A Nanobody Against KorC

A glutamate, charged at its tip but nonpolar along its stem, sits beside leucine and alanine side chains on a helix of the bacterial protein KorC. That helix, another near the N-terminus and the adjoining loops form the site for a 114-residue nanobody. All structures and outcomes here come from computer modelling, with no experimental confirmation.

The target sequence is: MSENNTEVIRGLIEAGTFNGYTLVNGEDWQKPTPQEIELVRALIPMTDIQLANRLDVDERTIRKWKSGQTRMVYTTWCCLCWLAGLGMPLDKIISG

The starting nanobody is: QVQLVETGGGLVQPGGSLRLSCTASGFTFDDSLMTWYRQAPGKQRELVAVIHNPEIIFNYTDSVRGRFTISRDNTKNMVYLQMNSLKPEDTAVYYCNVAKYDSWGQGTQVTVSS

The predicted pose of the binder on its target:
Amino acid sequence: MSENNTEVIRGLIEAGTFNGYTLVNGEDWQKPTPQEIELVRALIPMTDIQLANRLDVDERTIRKWKSGQTRMVYTTWCCLCWLAGLGMPLDKIISG
Amino acid sequence: QVQLVETGGGLVQPGGSLRLSCTASGFTFDDSLMTWYRQAPGKQRELVAVIHNPEIIFNYTDSVRGRFTISRDNTKNMVYLQMNSLKPEDTAVYYCNVAKYDSWGQGTQVTVSS
Repeated sequence: MSENNTEVIRGLIEAGTFNGYTLVNGEDWQKPTPQEIELVRALIPMTDIQLANRLDVDERTIRKWKSGQTRMVYTTWCCLCWLAGLGMPLDKIISG
Repeated sequence: QVQLVETGGGLVQPGGSLRLSCTASGFTFDDSLMTWYRQAPGKQRELVAVIHNPEIIFNYTDSVRGRFTISRDNTKNMVYLQMNSLKPEDTAVYYCNVAKYDSWGQGTQVTVSS
């Protein structure tokens, strides 16, 4: 996990500009907005081509996530969070 | 290569103001997430403010909220931190950071003392 990236996202959650329920197990998961996807993408030290190759998707798909033209699938989101050093949302269980 | 240069630090009295600047080069600035951090002697580095393009997103720690304002100028590849109503507790080295590359500038010293 990246301490820097985790601190940035925690700060944004505290400010009310990033929804913490995007970073939890699928049972409680709320879909990220295009802005939230863009923020997590900004934390991944890869070009769009490198990221597309790592995820086995077309580079256009990455741009479509940012614009909101393609919905974000939970498993893909988990991969993005992992690559951004934020940990794996699958492991985050909310009590209750 | 990524380069970040902070300027604008100095010595001010409590209640004073300073404007910090960060000049960035060596990466695509338009889609970067830019951050100001500060580190006081003997303390861990602290997040101060965050800004992102194309949407402007601000995050301020409680200790600076309402006193500090982050902004950016994409035509000049610059990020700014306007610091008002400065307190001795704001004394620190202030760093500009590009989260994506975990890249840091040399920092600029801000000292608030009577």

Residues are numbered sequentially along each chain, not by an antibody convention. Initially, the nanobody's framework residue Leu47 rests on KorC Gly11. Of its binding loops, CDR2 places Val50 against KorC Val8 and Leu12, and His52 against KorC Glu38, Leu39 and Ala42, while CDR3 lays Lys100 on KorC Pro45. Every substitution is made in the best nanobody so far, called the template, which is kept unless a design scores above it.

The first design changes Thr35 to Gly and His52 to Gln, and it scores below the template. Thr35, in CDR1, only grazes KorC Val8, whereas His52 covers KorC Glu38, Leu39 and Ala42. The variant cannot be placed with confidence. Losing the flat ring may weaken the packing, and glycine may loosen the nanobody's own structure, but the effects cannot be separated.

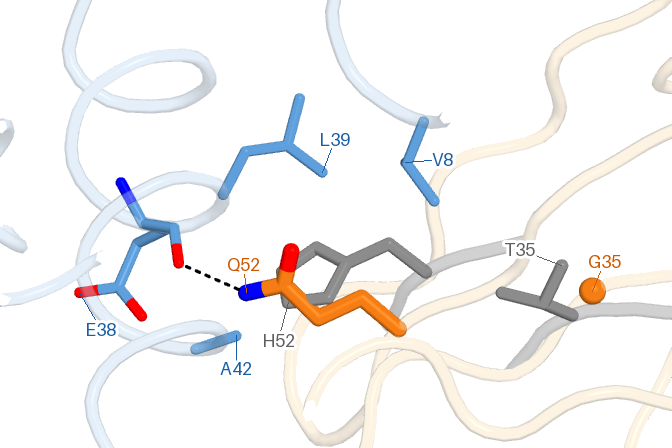
His52 to Gln and Thr35 to Gly near KorC Val8, Glu38, Leu39 and Ala42, with old side chains gray, new ones orange and target residues blue. The close-ups each come from a single predicted structure, whose polar contacts are dashed; some don't hold up in repeat predictions, and the text doesn't count them.

With Asn97 to Tyr, in CDR3, the design scores level with the template. The asparagine has slight contact with KorC Asn4. In a different pose, the tyrosine hydrogen bonds to KorC Arg41 and packs on Ala42. These contacts belong to an alternative arrangement with no net advantage, and Asn97 stays.

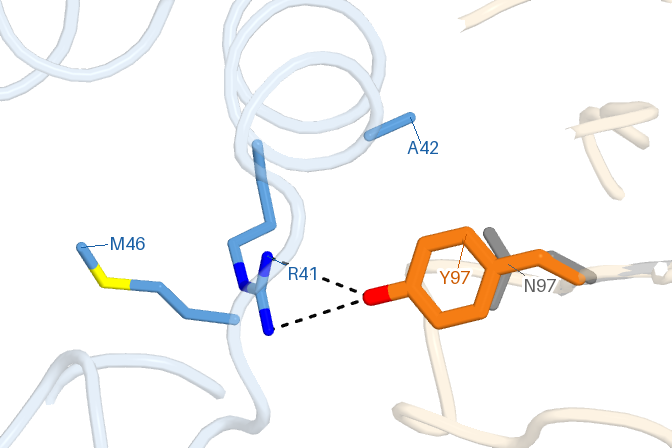
Asn97 to Tyr near KorC Arg41, Ala42 and Met46, with the old binder laid onto the new pose.

Combining Asp31 to Asn, Leu33 to Ser, Thr35 to Asp and Phe58 to Val gives a design that is inferior by the score. The original residues only skim KorC: Asp31 at Ala42, Leu33 at Val8, Leu39 and Ala42, Thr35 at Val8, and Phe58 at Thr17. No reliable pose emerges. Serine and aspartate plausibly suit this nonpolar surface poorly, although neither is tested alone.

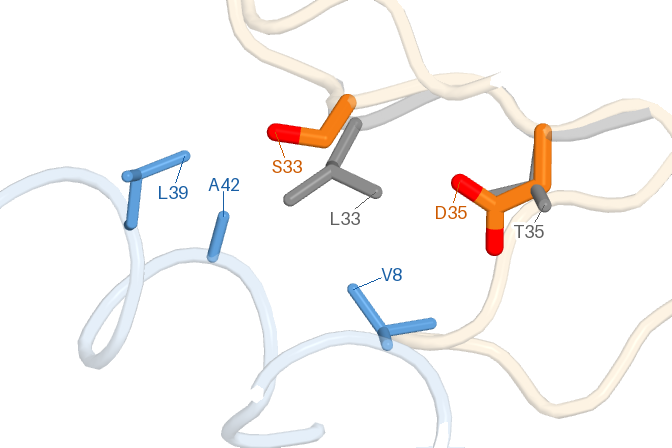
Leu33 to Ser and Thr35 to Asp, laid onto the earlier pose beside KorC Val8, Leu39 and Ala42.

His52 to Tyr scores above the template. The new CDR2 ring keeps the packing on KorC Glu38, Leu39 and Ala42 and adds a hydrogen bond to Glu38. Tyrosine offers a broad face for the nonpolar atoms and a hydroxyl for the carboxylate, which probably explains the gain. This design becomes the template.

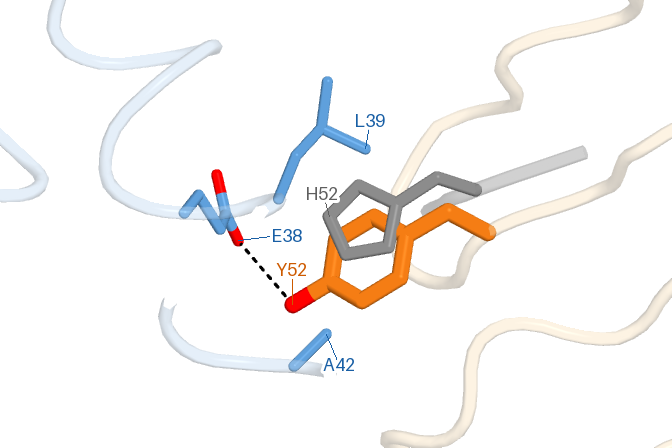
His52 to Tyr against KorC Glu38, Leu39 and Ala42.

The next design carries Pro54 to Ala, Asn59 to Arg, Lys100 to His and Asp102 to Glu, and its score is essentially unchanged. In CDR2, Ala54 loses a faint contact with KorC Glu38, while Arg59 gives up packing on KorC Leu12 and a hydrogen bond to Thr17, merely brushing Ala15. In CDR3, His100 keeps KorC Pro45 but trades Leu43 for a backbone hydrogen bond with Asn5. Glu102 stays on KorC Asn4 and adds a hydrogen bond to Ser2. Gains and losses may cancel, and nothing is carried forward.

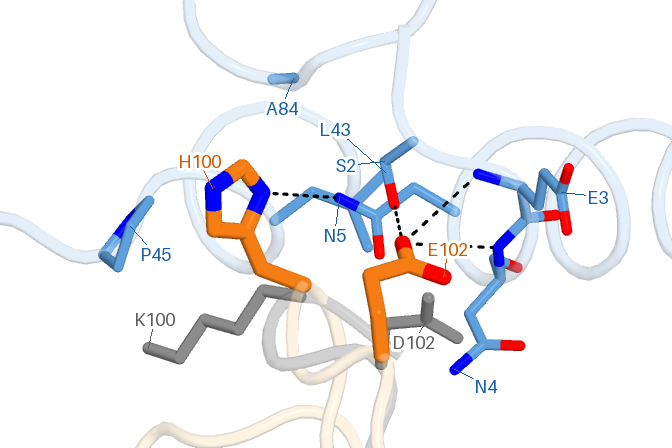
Lys100 to His and Asp102 to Glu near KorC Ser2, Asn4, Asn5, Leu43 and Pro45.

Asn59 to Arg paired with Tyr101 to His scores far below the template. The model no longer settles on a pose, where previously Asn59 met KorC Leu12 and Thr17, and Tyr101, in CDR3, lay on KorC Pro45. Because Arg59 is tolerated in the preceding combination, suspicion falls on the loss of Tyr101. Aromatic rings pack well against proline, and the smaller, more polar histidine may do so less effectively.

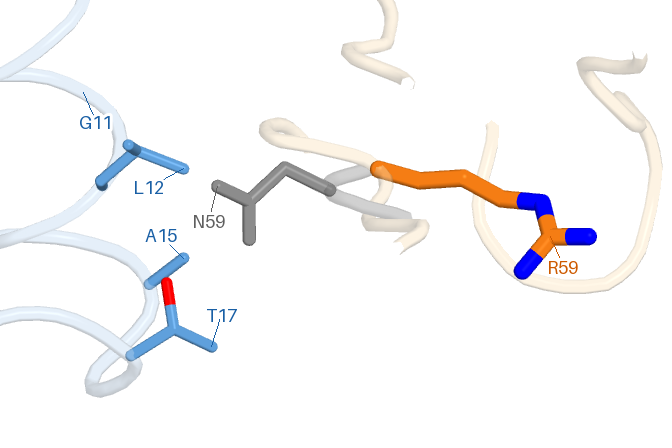
Asn59 to Arg, laid onto the earlier pose beside KorC Gly11, Leu12, Ala15 and Thr17.

On its own, Leu33 to Arg is greatly inferior by the score. The leucine packs on KorC Val8, and with arginine the position of the nanobody becomes uncertain. A long, charged side chain probably cannot be accommodated on this hydrophobic patch, since burying it means shedding its bound water.

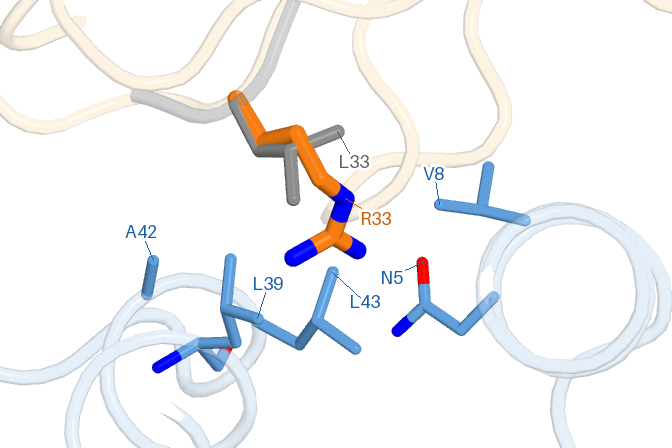
Leu33 to Arg, laid onto the earlier pose beside KorC Val8, Leu39, Ala42 and Leu43.

Leu33 to Ile scores far above the template. Position 33 moves its packing from KorC Val8 to Leu39, Ala42 and Leu43, and the nanobody's Lys100 gains contact with KorC Ile44. The two side chains are isomers, so shape is the likely cause: branching next to the backbone seems to fit isoleucine against this helix. Ile33 joins the template.

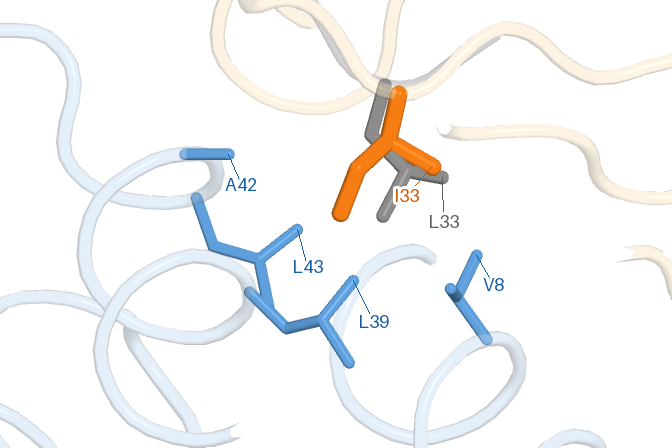
Leu33 to Ile among KorC Val8, Leu39, Ala42 and Leu43.

A design with Ile33 to Leu, Lys100 to Ser, Tyr101 to Val and Asp102 to Thr scores much lower. Leu33 falls back to KorC Val8. Ser100 meets KorC Pro45 in place of the lysine's Ala42, Leu43 and Ile44, Val101 leaves Pro45, and Thr102 loses a slight contact with Asn4. Reversing the isoleucine probably accounts for part of the drop, and the smaller CDR3 side chains may add to it.

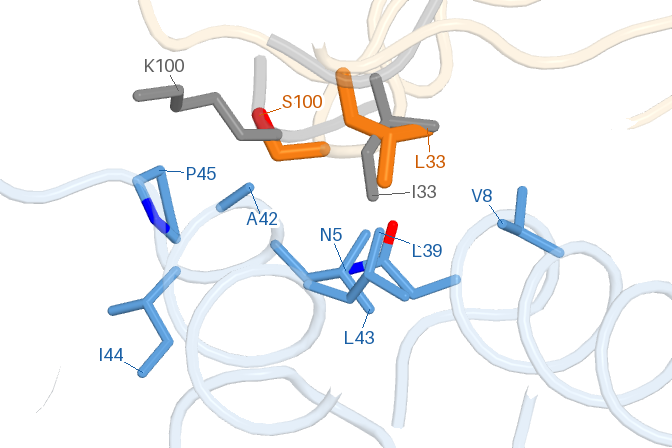
Lys100 to Ser and Ile33 to Leu near KorC Val8, Leu39, Ala42, Leu43, Ile44 and Pro45.

Tyr52 to Leu, Glu55 to Pro, Lys100 to Gly and Asp102 to Asn together score well below the template. The pose shifts. Leu52 retains KorC Leu39 but loses Glu38, and Pro55 lands on KorC Gln35. Gly100 replaces packing on KorC Ala42, Leu43 and Ile44 with a backbone hydrogen bond to Asn5, and Asn102 has no lasting contact. Elsewhere, the nanobody's Ile56 and Phe58 lose contacts while Ile57 and Asn59 gain them. With so much rearranged, no single substitution can be blamed.

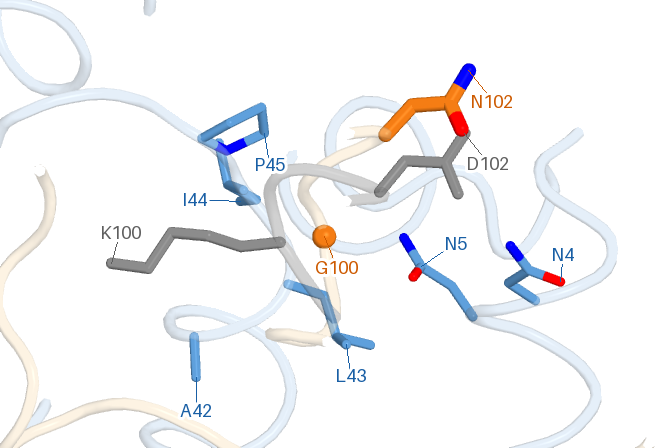
Lys100 to Gly and Asp102 to Asn near KorC Asn4, Asn5, Ala42, Leu43 and Ile44.

The pair Val50 to Ala and Ala99 to Val is inferior by the score. In CDR3, Val99 packs on KorC Asn5, Val8 and Leu43, where alanine makes only light contact with Asn5 and Leu43. In CDR2, however, Ala50 no longer reaches KorC Val8. The nanobody also gains contacts through Phe58 and Tyr60, so the lost packing at position 50, or crowding at 99, may outweigh these additions.

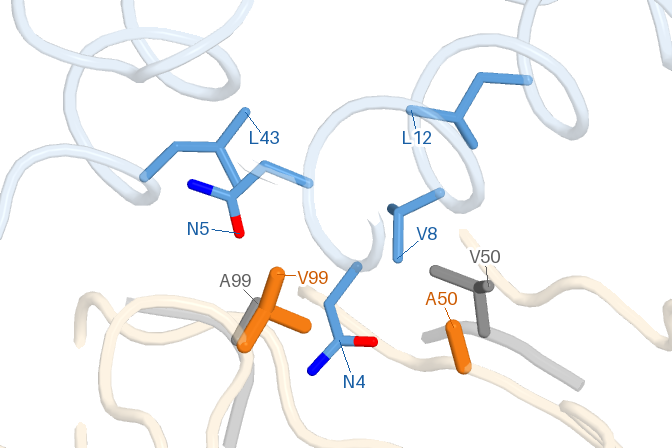
Ala99 to Val and Val50 to Ala near KorC Asn5, Val8, Leu12 and Leu43.

Ile57 to Ser with Ala99 to Pro proves superior by the score. CDR2 position 57 has no steady contact before or after, while Pro99 settles on KorC Asn4 and Val8. The nanobody's framework Tyr37 gains a hydrogen bond to KorC Glu7, and Phe58 packs on KorC Leu12, although Leu47 leaves Glu7 and Lys100 leaves Ile44. Proline may help by stiffening CDR3 and supplying a compact nonpolar ring, but it is not tested alone. Both substitutions enter the template.

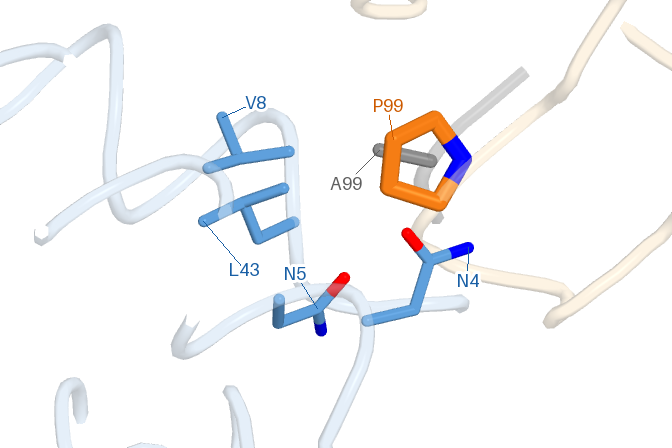
Ala99 to Pro beside KorC Asn4, Asn5, Val8 and Leu43.

The combination of Thr28 to Asp, Asp30 to Ser, Tyr52 to Leu and Ile56 to Leu scores above the template. The two CDR1 positions stay clear of the target. Leu52 packs on KorC Glu38 and Ala42, giving up Leu39 and the tyrosine's hydrogen bond, but the nanobody's Asn53 now bonds to Glu38. Leu56 adds KorC Glu38 to its contacts with Gln35 and Leu39, and Phe58 reaches KorC Thr17. CDR2 appears to share the tyrosine's work among neighbours, so the value of Leu52 may depend on its surroundings. All four substitutions are carried forward.

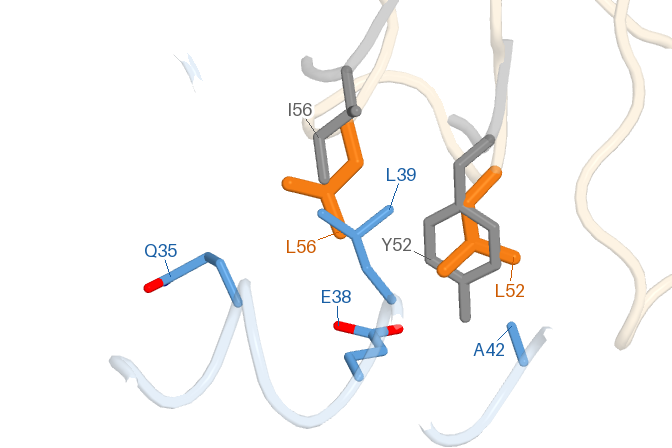
Tyr52 to Leu and Ile56 to Leu against KorC Gln35, Glu38, Leu39 and Ala42.

With Asp31 to Gln, Pro99 to Ile, Lys100 to Arg and Tyr101 to Lys, the design is markedly inferior by the score. Asp31 is marginal to the interface, but in the template the three CDR3 residues span KorC Asn4, Asn5, Val8, Leu43 and Pro45. The variant has no dependable placement. Removing the proline and the aromatic ring while adding positive charge may undo the loop's fit.

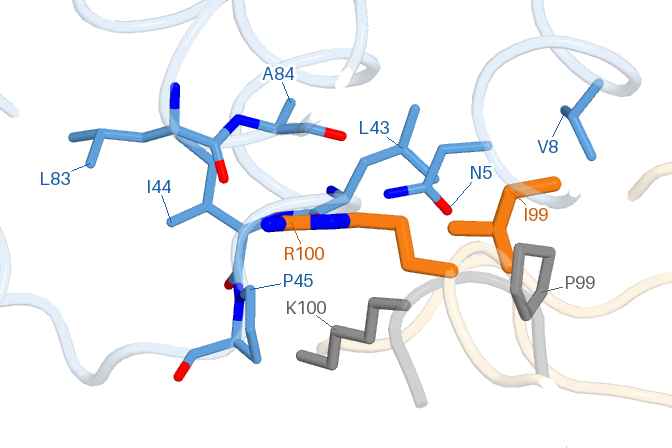
Lys100 to Arg and Pro99 to Ile, laid onto the earlier pose beside KorC Asn5, Val8, Leu43 and Pro45.

Phe58 to Asn scores about the same as the template. The CDR2 phenylalanine packs on KorC Leu12 and Thr17, whereas asparagine keeps only Thr17 and hydrogen bonds to it. A salt bridge between framework Arg45 and KorC Glu7 also disappears. The new polar contact apparently offsets these losses, but Phe58 is retained.

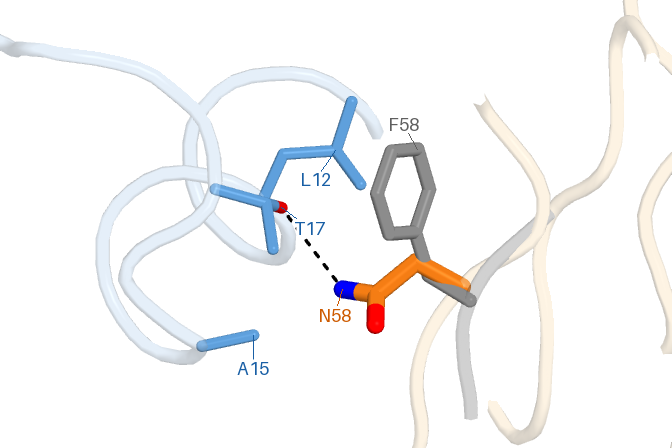
Phe58 to Asn beside KorC Leu12, Ala15 and Thr17.

Pro99 to Leu with Tyr101 to Arg scores far below the template. In the template, the proline sits on KorC Asn4, Asn5 and Val8, and the tyrosine on KorC Pro45. Without them, no convincing pose is found. Both rings give way to flexible side chains, and either loss could be responsible.

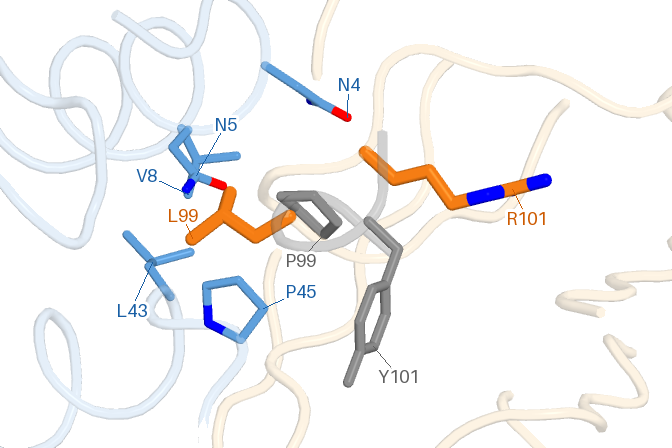
Pro99 to Leu and Tyr101 to Arg, laid onto the earlier pose beside KorC Asn4, Asn5, Val8, Leu43 and Pro45.

Leu52 to Ile, alone, is inferior by a wide margin in the score. Isoleucine keeps KorC Glu38 but exchanges Ala42 for Leu39. The nanobody's Leu56 loses KorC Leu39, its Val50 cedes KorC Val8 to Leu47, and its Tyr37 no longer bonds to KorC Glu7. Branching near the backbone, helpful at position 33, seems here to disturb the neighbours. Histidine, tyrosine and leucine all branch farther out.

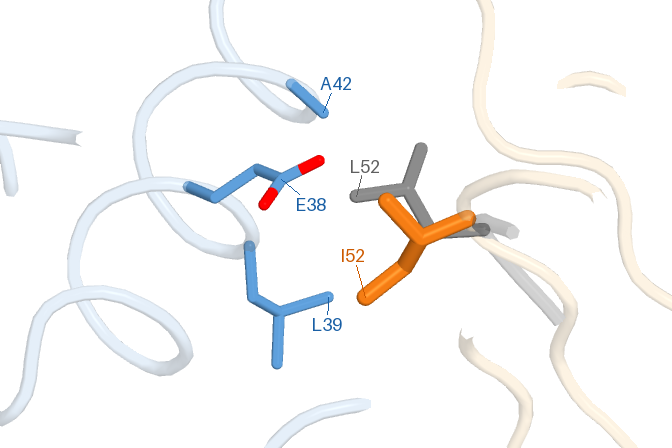
Leu52 to Ile against KorC Glu38, Leu39 and Ala42.

A design bearing Asp28 to Thr, Asn53 to Ser, Leu56 to Met and Asp102 to Asn scores much lower than the template. Position 28 remains out of contact. Ser53 loses the hydrogen bond to KorC Glu38, and Met56 keeps Gln35 without Glu38 or Leu39. Asn102 gains a hydrogen bond to KorC Asn4, but the nanobody's Tyr37 loses its bonds to Asn4 and Glu7, and Leu52 leaves KorC Ala42. The loosened arrangement around the target's Glu38 is a plausible cause.

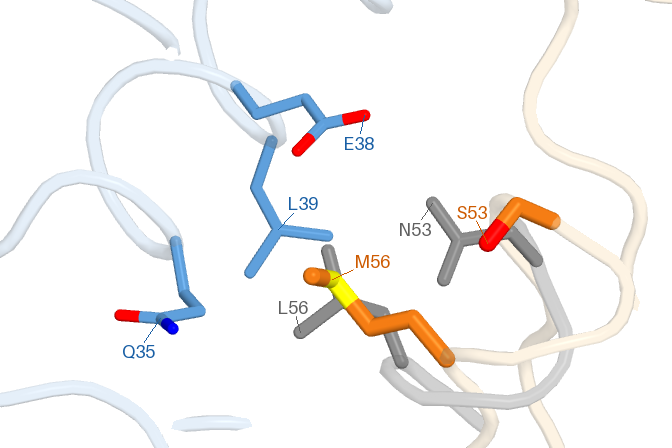
Leu56 to Met and Asn53 to Ser near KorC Gln35, Glu38 and Leu39.

Val98 to Arg with Lys100 to Ser, both in CDR3, scores far below the template. Arg98 loses the valine's faint contact with KorC Asn4. Ser100 preserves the lysine's contacts and adds hydrogen bonds to KorC Asn5 and the Leu43 backbone. Yet the nanobody's Tyr37 and Arg45 both release KorC Glu7, and Leu52 leaves KorC Ala42. The local gains seem outweighed by distant losses, whose origin the contacts do not reveal.

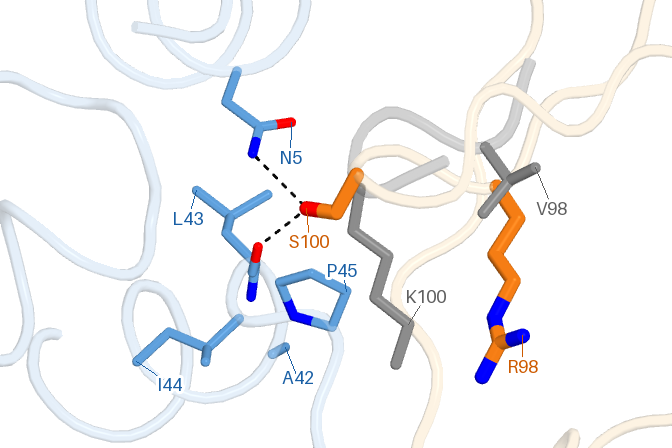
Lys100 to Ser and Val98 to Arg near KorC Asn5, Ala42, Leu43 and Pro45.

The best design overall is the template carrying Asp28, Ser30, Ile33, Leu52, Leu56, Ser57 and Pro99. It scores far above the starting nanobody, and its interface is predicted with confidence.

Its sequence is: QVQLVETGGGLVQPGGSLRLSCTASGFDFSDSIMTWYRQAPGKQRELVAVILNPELSFNYTDSVRGRFTISRDNTKNMVYLQMNSLKPEDTAVYYCNVPKYDSWGQGTQVTVSS

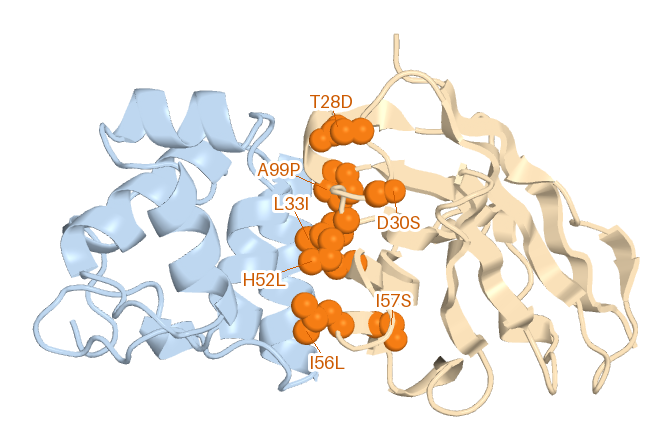
The whole final complex, with KorC pale blue, the nanobody pale orange and side chains that differ from the start as orange spheres.

The predictions favor a closely fitted nonpolar core. Nanobody position 33 is best served by isoleucine against KorC Leu39, Ala42 and Leu43, with Val50 on KorC Val8. Around KorC Glu38, they favor packing together with a hydrogen bond, supplied either by Tyr52 or, in the best design, by Leu52, Leu56 and Asn53. Position 58 accepts an aromatic ring or an amide beside KorC Thr17.

In CDR3, the favored arrangement has compact Pro99 on the target's N-terminal helix, Lys100 along KorC Leu43 and Pro45, and Tyr101 on Pro45, though these preferences come from combined substitutions. Polar framework residues complete the modelled interface, with Tyr37 and Arg45 engaging KorC Glu7.

The predictions argue against arginine at position 33 and isoleucine at 52, and every design that replaces Tyr101 scores far lower. They also disfavor new contacts made at the expense of established ones, and they distinguish sharply between side chains of equal size but different shape.